# Side-chain replacements in a nanobody against an H/ACA ribonucleoprotein subunit

The target is the H/ACA ribonucleoprotein complex subunit 2-like protein from Papilio.

Target sequence: MGKVKQEPVEGNEQADTSVKGEPQNYDDKIEHCSVIAKPMAPKKLSKKIYKLIKKSSSHKNYIRNGLKIVQKQLRLGEKGIVVFAGDISPIEIMCHLPAVCEEKDVPYCYTPSRKDIGSAMGTMRGCIMVLIKEHEEYKDLYDEVKSEIKYLGHPL

Starting nanobody, numbered sequentially like the target: QVQLVESGGGVVQPGRSLRLSCAASGFTFDDDFMGWYRQAPGKQRELVAYILSFDGTIRYADSVKGRFTISRDNSKNTMYLQMNSLKPEDTAVYYCARGPVDRPYDLYWGQGTQVTVSS

The predicted pose of the binder on its target:
Amino acid sequence: MGKVKQEPVEGNEQADTSVKGEPQNYDDKIEHCSVIAKPMAPKKLSKKIYKLIKKSSSHKNYIRNGLKIVQKQLRLGEKGIVVFAGDISPIEIMCHLPAVCEEKDVPYCYTPSRKDIGSAMGTMRGCIMVLIKEHEEYKDLYDEVKSEIKYLGHPL
Amino acid sequence: QVQLVESGGGVVQPGRSLRLSCAASGFTFDDDFMGWYRQAPGKQRELVAYILSFDGTIRYADSVKGRFTISRDNSKNTMYLQMNSLKPEDTAVYYCARGPVDRPYDLYWGQGTQVTVSS
């Protein structure tokens, strides 16, 4: 009959659900992204973005997490950098937000994995999007990331 | 504990209409997403239509745009899908889903209702 987790009775194989089929490298993560998740941050920029997310997470209210609050912040005219997860499913729930970012002149891009965004924030759950606000303690990294994101969209 | 019960499915001829209902009980305040999905035999489940409750956004899959209308009645905690001009390719099990928009993998699901459009 089926496997019994837990008990060594038969457990010869197991591990319970600790084995993950999650992709681990950048190229594999890209394969799980929507084709409309553009512009996609290259590997090196993605690592900088995750570092920026980690640094901003130590400052209350300098990073906002989730579609509802990011959309509200953009409507209120808040400035910052928006990062979307390229593996959002269904991605249709957020397709309007890149256009809002363009209207509000807010730099944005995608990174491949909602799990990596969540890990950078210190959470066990995936994070589908964030708004990162400028802060003096990480201003150099913030400005570097902002500039690189604008360069990704160099065709005006 | 959230429970979702779909109703209104059935067998209809092409060109006819059906109205699906999804009654919710045990709802929570983080229930920002309300959507209808469908799964045809041998295919992946696909999003058909949804509402975001916090701003009233409504969106449809291209394959149903203009034919289907999603709506809700907050006083009855019920979501609807009006399906007009049904085609054989609309044949599927239809599921309602509700939950937090920021955790789309944590949605609550109904058991599904069959819609069959036979010609």

All structures and changes in binding described here are computed predictions, not measurements.

## The CDR3 and CDR2 loops

The replacement D106M, in the binder's CDR3, is predicted to weaken binding. It trades a negative charge for a flexible, nonpolar side chain. Neither version can be placed reliably on the target, so contacts cannot explain the result. The starting nanobody remains the working design.

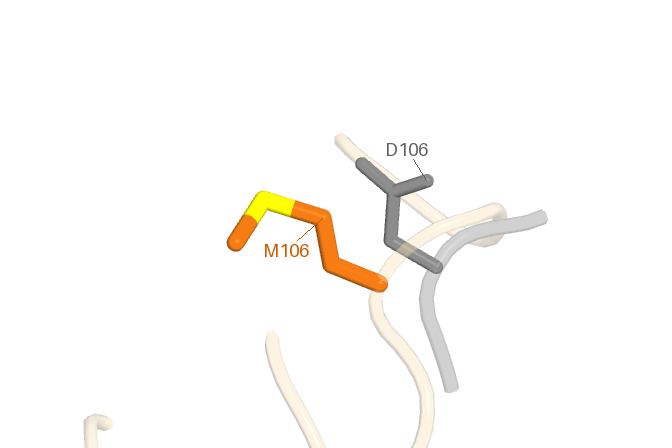
D106M, with the old binder laid onto the new pose, the old side chain gray and the new one orange; target residues, blue in close-ups, are too distant to appear here. These views use one predicted model apiece and draw its polar contacts as dashes; only those that persist from model to model count as bonds in the text.

Also in CDR3, D102T is disfavored by the calculation. Threonine can still form hydrogen bonds, but it lacks aspartate's charge and branches near the backbone. With the pose uncertain, either difference could be responsible.

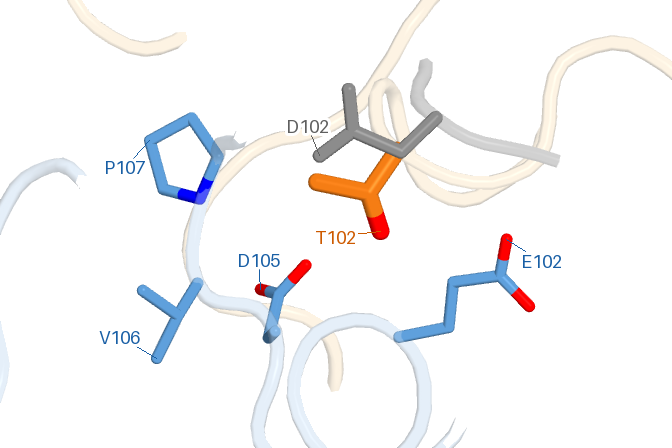
D102T near target E102, D105, V106 and P107, with the old binder laid onto the new pose.

With L52I in CDR2, predicted affinity falls. The side chain keeps its size and hydrophobicity and only moves its branch point. There is no dependable pose to show why that matters.

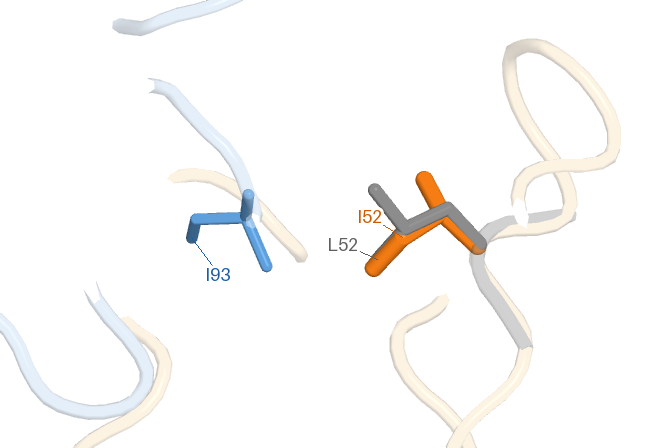
L52I beside target I93, with the old binder superimposed on the new pose.

The CDR2 design F54E is expected to be a weaker binder. Exchanging an aromatic ring for a carboxylate may remove useful nonpolar surface, although no contacts can be assigned.

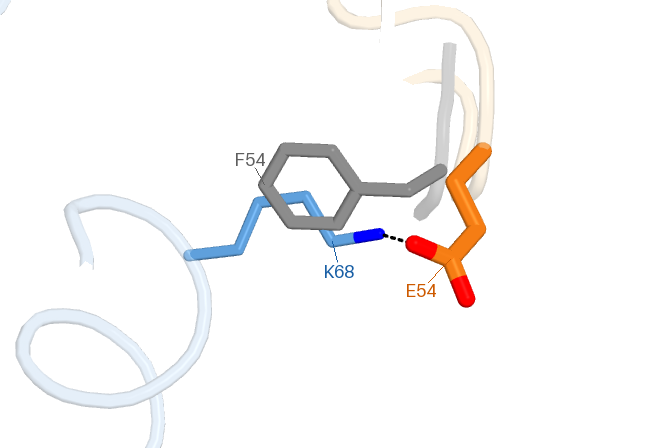
F54E beside target K68, with the old binder laid onto the new pose.

V101I, in CDR3, lowers predicted affinity. It slightly enlarges a branched hydrophobic residue, but the complex remains too uncertain to reveal a cause.

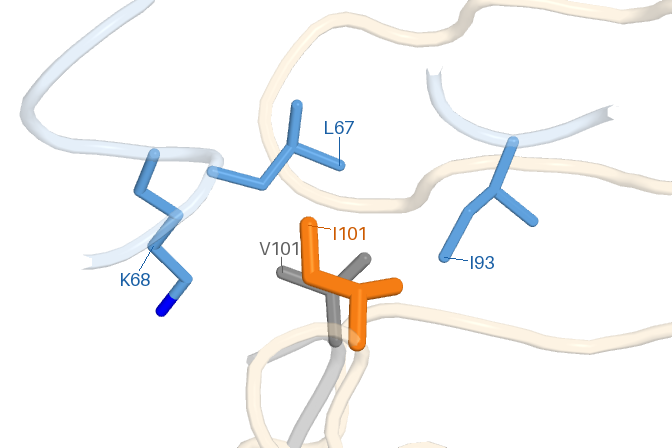
V101I with target L67, K68 and I93.

Back in CDR2, F54D is predicted to weaken binding. The pose is again unresolved, but both acids fare worse than phenylalanine, suggesting that negative charge is a poor substitute for the ring.

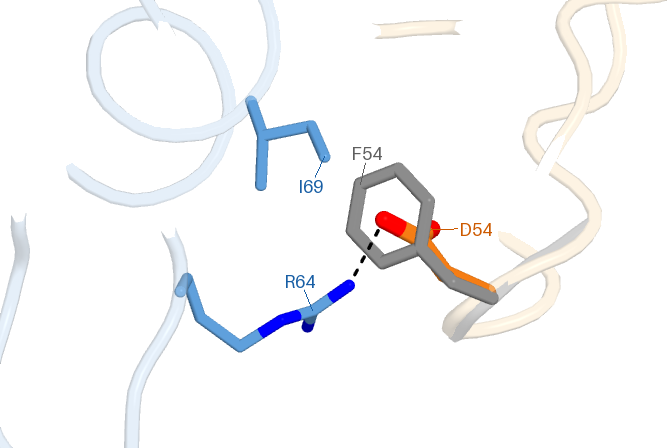
F54D near target R64 and I69, with the old binder overlaid on the new pose.

The calculation disfavors D102Y in CDR3. A large aromatic residue, like the small threonine, falls short of aspartate. This hints at a role for the carboxylate, without reliable contacts to confirm it.

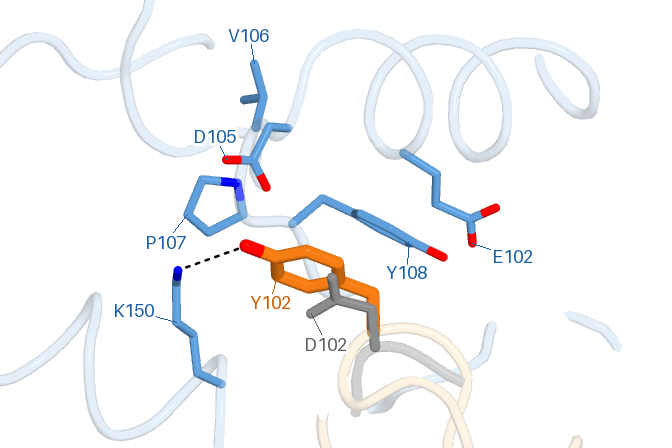
D102Y near target E102, D105, Y108 and K150, with the old binder laid onto the new pose.

Y50V, in CDR2, leaves predicted affinity about the same. Shrinking the ring to a short hydrophobic side chain does not settle the pose, and the working design keeps its tyrosine.

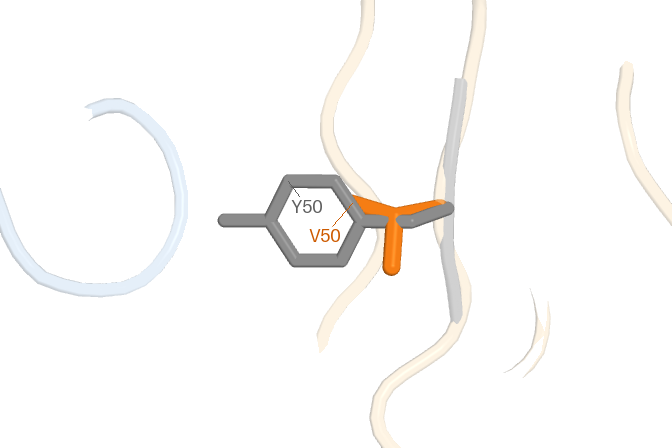
Y50V, with the old binder laid onto the new pose and no target residue near enough to draw.

F54W is expected to give a weaker binder. Tryptophan preserves aromatic character at this CDR2 position, so phenylalanine's size or shape may matter too, though the binder's placement is still uncertain.

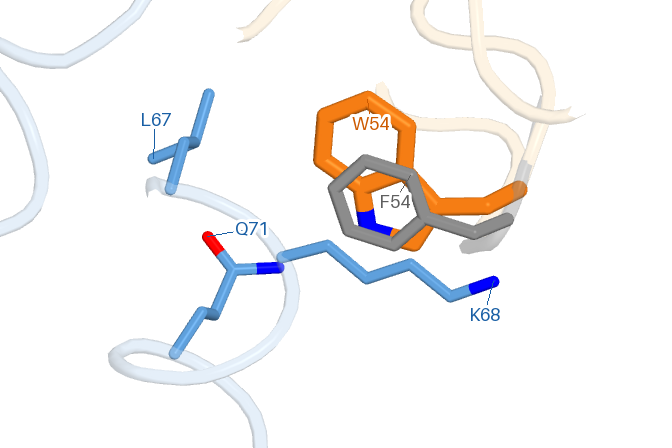
F54W with target L67, K68 and Q71.

With R103H in CDR3, predicted affinity rises. The arginine version has no reliable pose, whereas this design adopts one in which H103 lies against target R125 and hydrogen-bonds to it. A plausible reason is that arginine would repel that positively charged residue, while the smaller, mostly neutral histidine can approach it. R103H enters the working design.

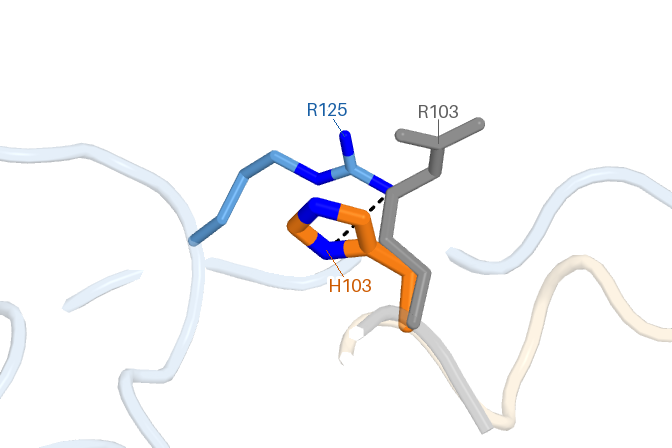
R103H beside target R125, with the old binder laid onto the new pose.

## The surface around target L67, R75 and I93

On this background, D102I in CDR3 is predicted to weaken binding greatly. Binder D102 rests against target G66 and L67 and hydrogen-bonds to the L67 backbone. Isoleucine's side chain cannot make that bond, and the design loses its well-defined pose. Together with the threonine and tyrosine results, this suggests a need for aspartate's compact, charged hydrogen-bond acceptor.

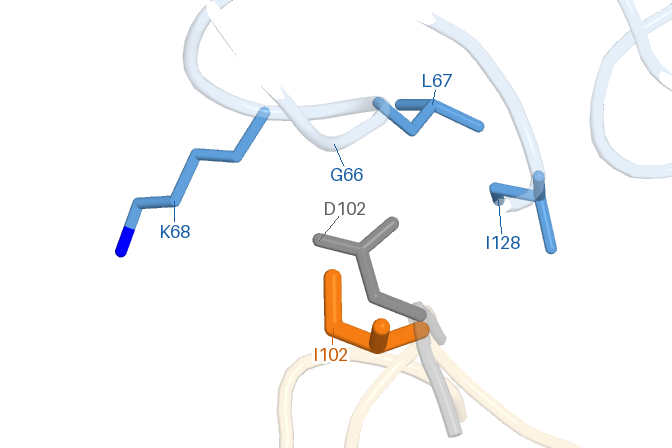
D102I laid onto the earlier design's pose, with target G66, L67, K68 and I128.

T57V, in CDR2, makes little difference to predicted binding. Binder T57 only grazes target R75; with valine, the pose shifts and the position has no consistent partner. The hydroxyl appears to contribute little, and the replacement is not carried forward.

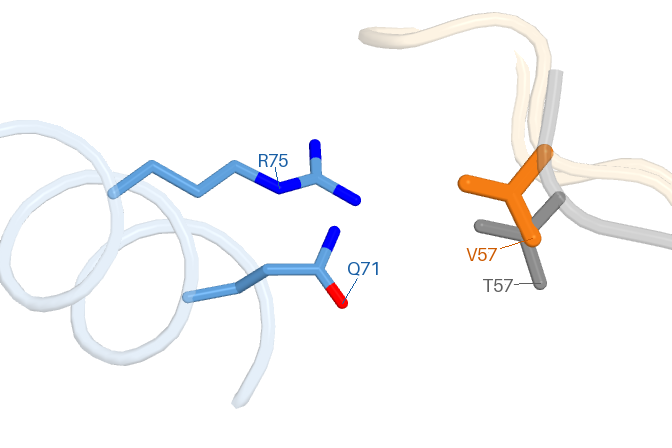
T57V with target Q71 and R75.

Nearby, D55L is strongly disfavored by the calculation. Binder D55 forms a hydrogen bond with target Q71 and a salt bridge with target R75. Leucine has a roughly similar shape but can supply neither interaction, which probably explains why the design no longer docks reliably.

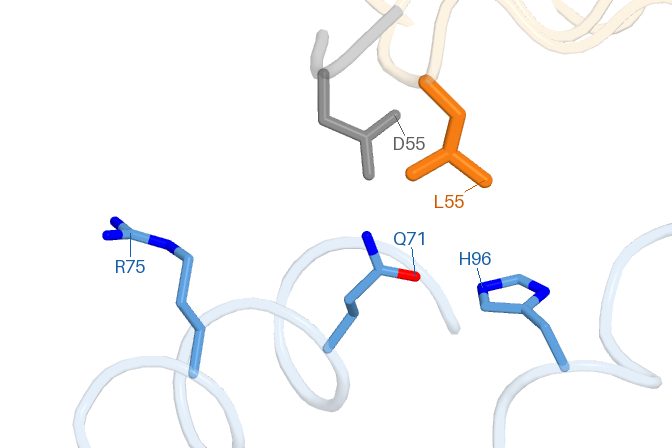
D55L with target Q71, R75 and H96.

With V101R in CDR3, predicted affinity falls sharply. Binder V101 nestles against the hydrophobic target residues L67 and I93, whereas the arginine design has no trustworthy pose. A long, charged side chain would likely be hard to fit there and costly to remove from water.

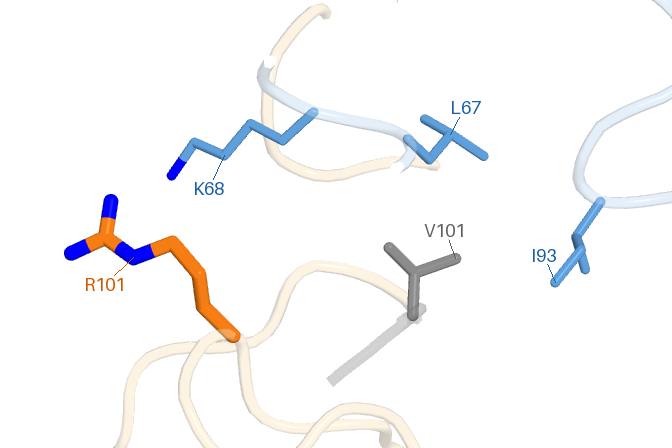
V101R laid onto the earlier design's pose, with target L67, K68 and I93.

V101I, now combined with H103, is again expected to give a weaker binder, though the loss is smaller than with arginine. Isoleucine is chemically suited to valine's partners, target L67 and I93, yet the pose becomes uncertain. Its showing on both backgrounds suggests there is little room for an extra carbon.

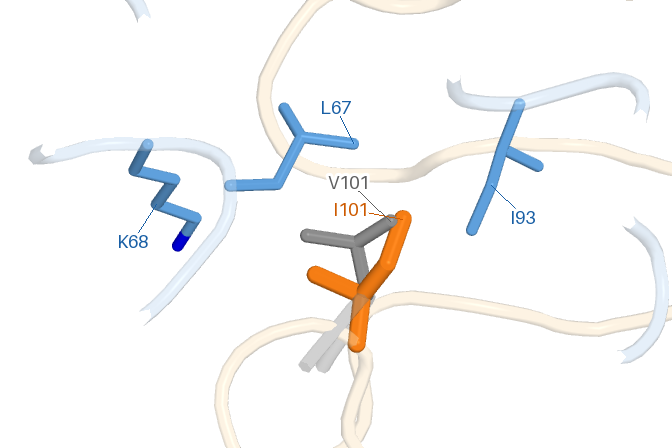
V101I in the H103 background, with target L67, K68 and I93.

In CDR2, L52W is predicted to weaken binding substantially. Binder L52 makes only glancing contact with target L67 and I93, and with tryptophan the binder has no clear placement. Light contact need not mean there is a cavity to fill. Since isoleucine is also disfavored, both bulk and branching may matter here.

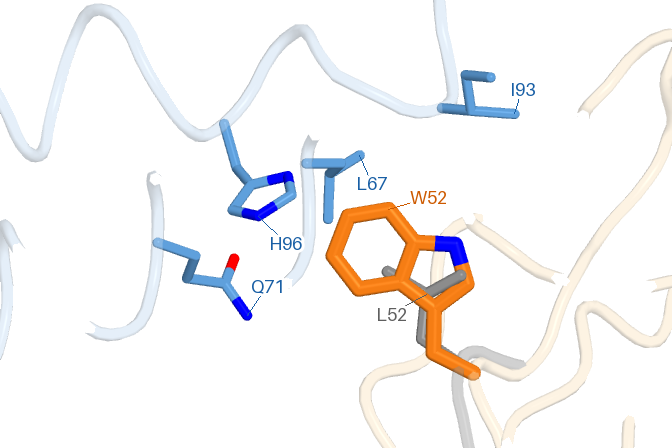
L52W laid onto the earlier design's pose, with target L67, Q71, I93 and H96.

## The helix carrying target E92 and I93

Y50M, in CDR2, is predicted to strengthen binding. Binder Y50 hydrogen-bonds to the backbone of target E92 and leans on I93. Methionine gives up the hydrogen bond and lies against both residues. The pose shifts, and contacts appear elsewhere: binder F33 meets target P90, binder R59 meets target C95, and binder P104 meets target S89.

A slender, flexible side chain may let the surfaces settle together better than a rigid ring does. Valine, neutral in the earlier background, may be too short to do the same. Y50M joins R103H in the working design.

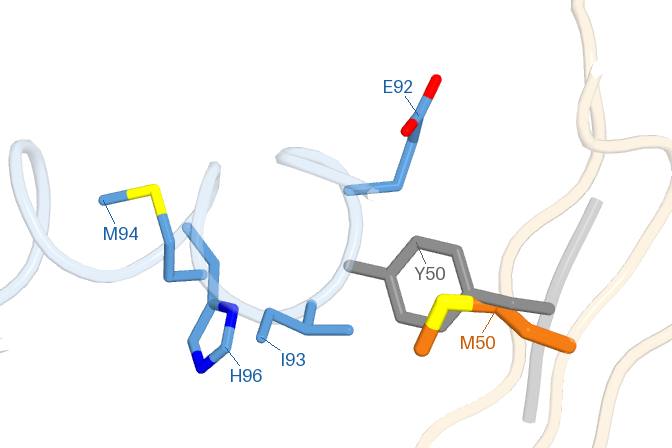
Y50M with target E92, I93, M94 and H96.

## CDR3 beside target R114 and R125

The CDR3 replacement Y105Q is favored by the calculation. Binder Y105 presses against target R114 and hydrogen-bonds to it, whereas glutamine only brushes R114 and R125, so the local contacts do not explain the gain. The pose shifts, however, and binder D102 picks up a contact with target I128. The smaller polar residue may allow the rest of the loop to seat better. Y105Q is carried forward.

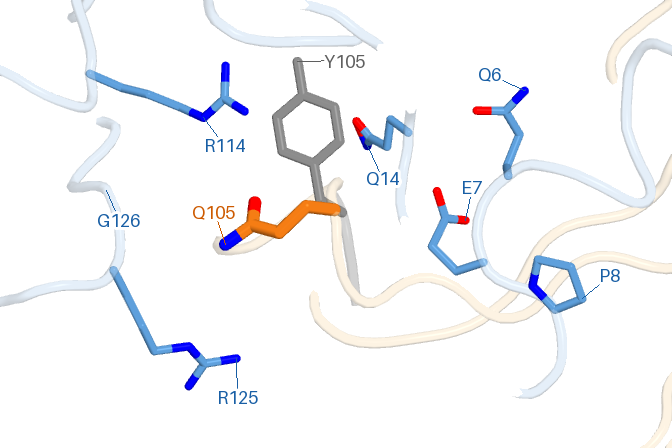
Y105Q with surrounding target residues, including Q6, R114, R125 and G126.

## The interface as a whole

The best design overall combines Y50M, R103H and Y105Q. It has a confidently modelled interface and is expected to be a far stronger binder than the starting nanobody.

Final sequence: QVQLVESGGGVVQPGRSLRLSCAASGFTFDDDFMGWYRQAPGKQRELVAMILSFDGTIRYADSVKGRFTISRDNSKNTMYLQMNSLKPEDTAVYYCARGPVDHPQDLYWGQGTQVTVSS

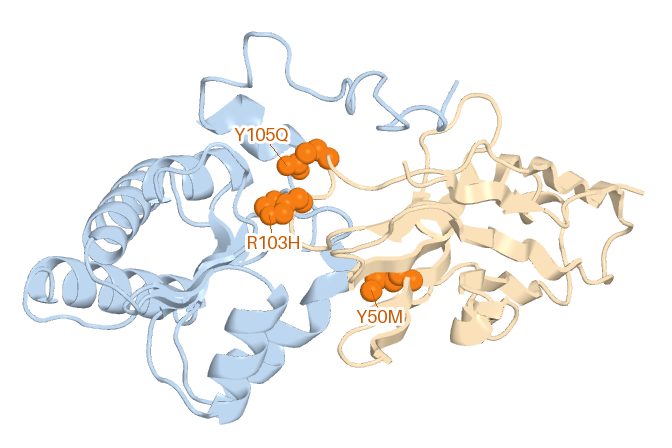
The whole final complex, with the target pale blue, the binder pale orange and the side chains of Y50M, R103H and Y105Q as orange spheres.

The predictions favor a binder that covers the target's L67, P90 and I93 with closely fitting nonpolar side chains. Binder V101 spans target L67 and I93, binder F54 lies on target L67 and K68, and the flexible M50 fits against target E92 and I93. Binder F33 and framework L47 cover target P90, while binder R59 hydrogen-bonds to target H96, although no replacement tests these positions.

Around that patch, the predictions favor aspartate at binder position 55, facing target Q71 and R75, and at position 102, facing the L67 backbone. Target R125 is met by binder D106 through a salt bridge and by the mostly neutral H103, which keeps its packing in the final model, though not its earlier hydrogen bond. At binder position 105, glutamine is preferred to tyrosine despite its lighter contact.

The calculations argue against removing the binder's carboxylates at 55, 102 or 106, placing arginine at 101 or 103, enlarging L52, F54 or V101, moving the branch of L52, or making position 54 acidic. They do favor giving up the hydrogen-bonding tyrosines at 50 and 105 for methionine and glutamine respectively, possibly because these flexible side chains let the rest of the interface fit more closely.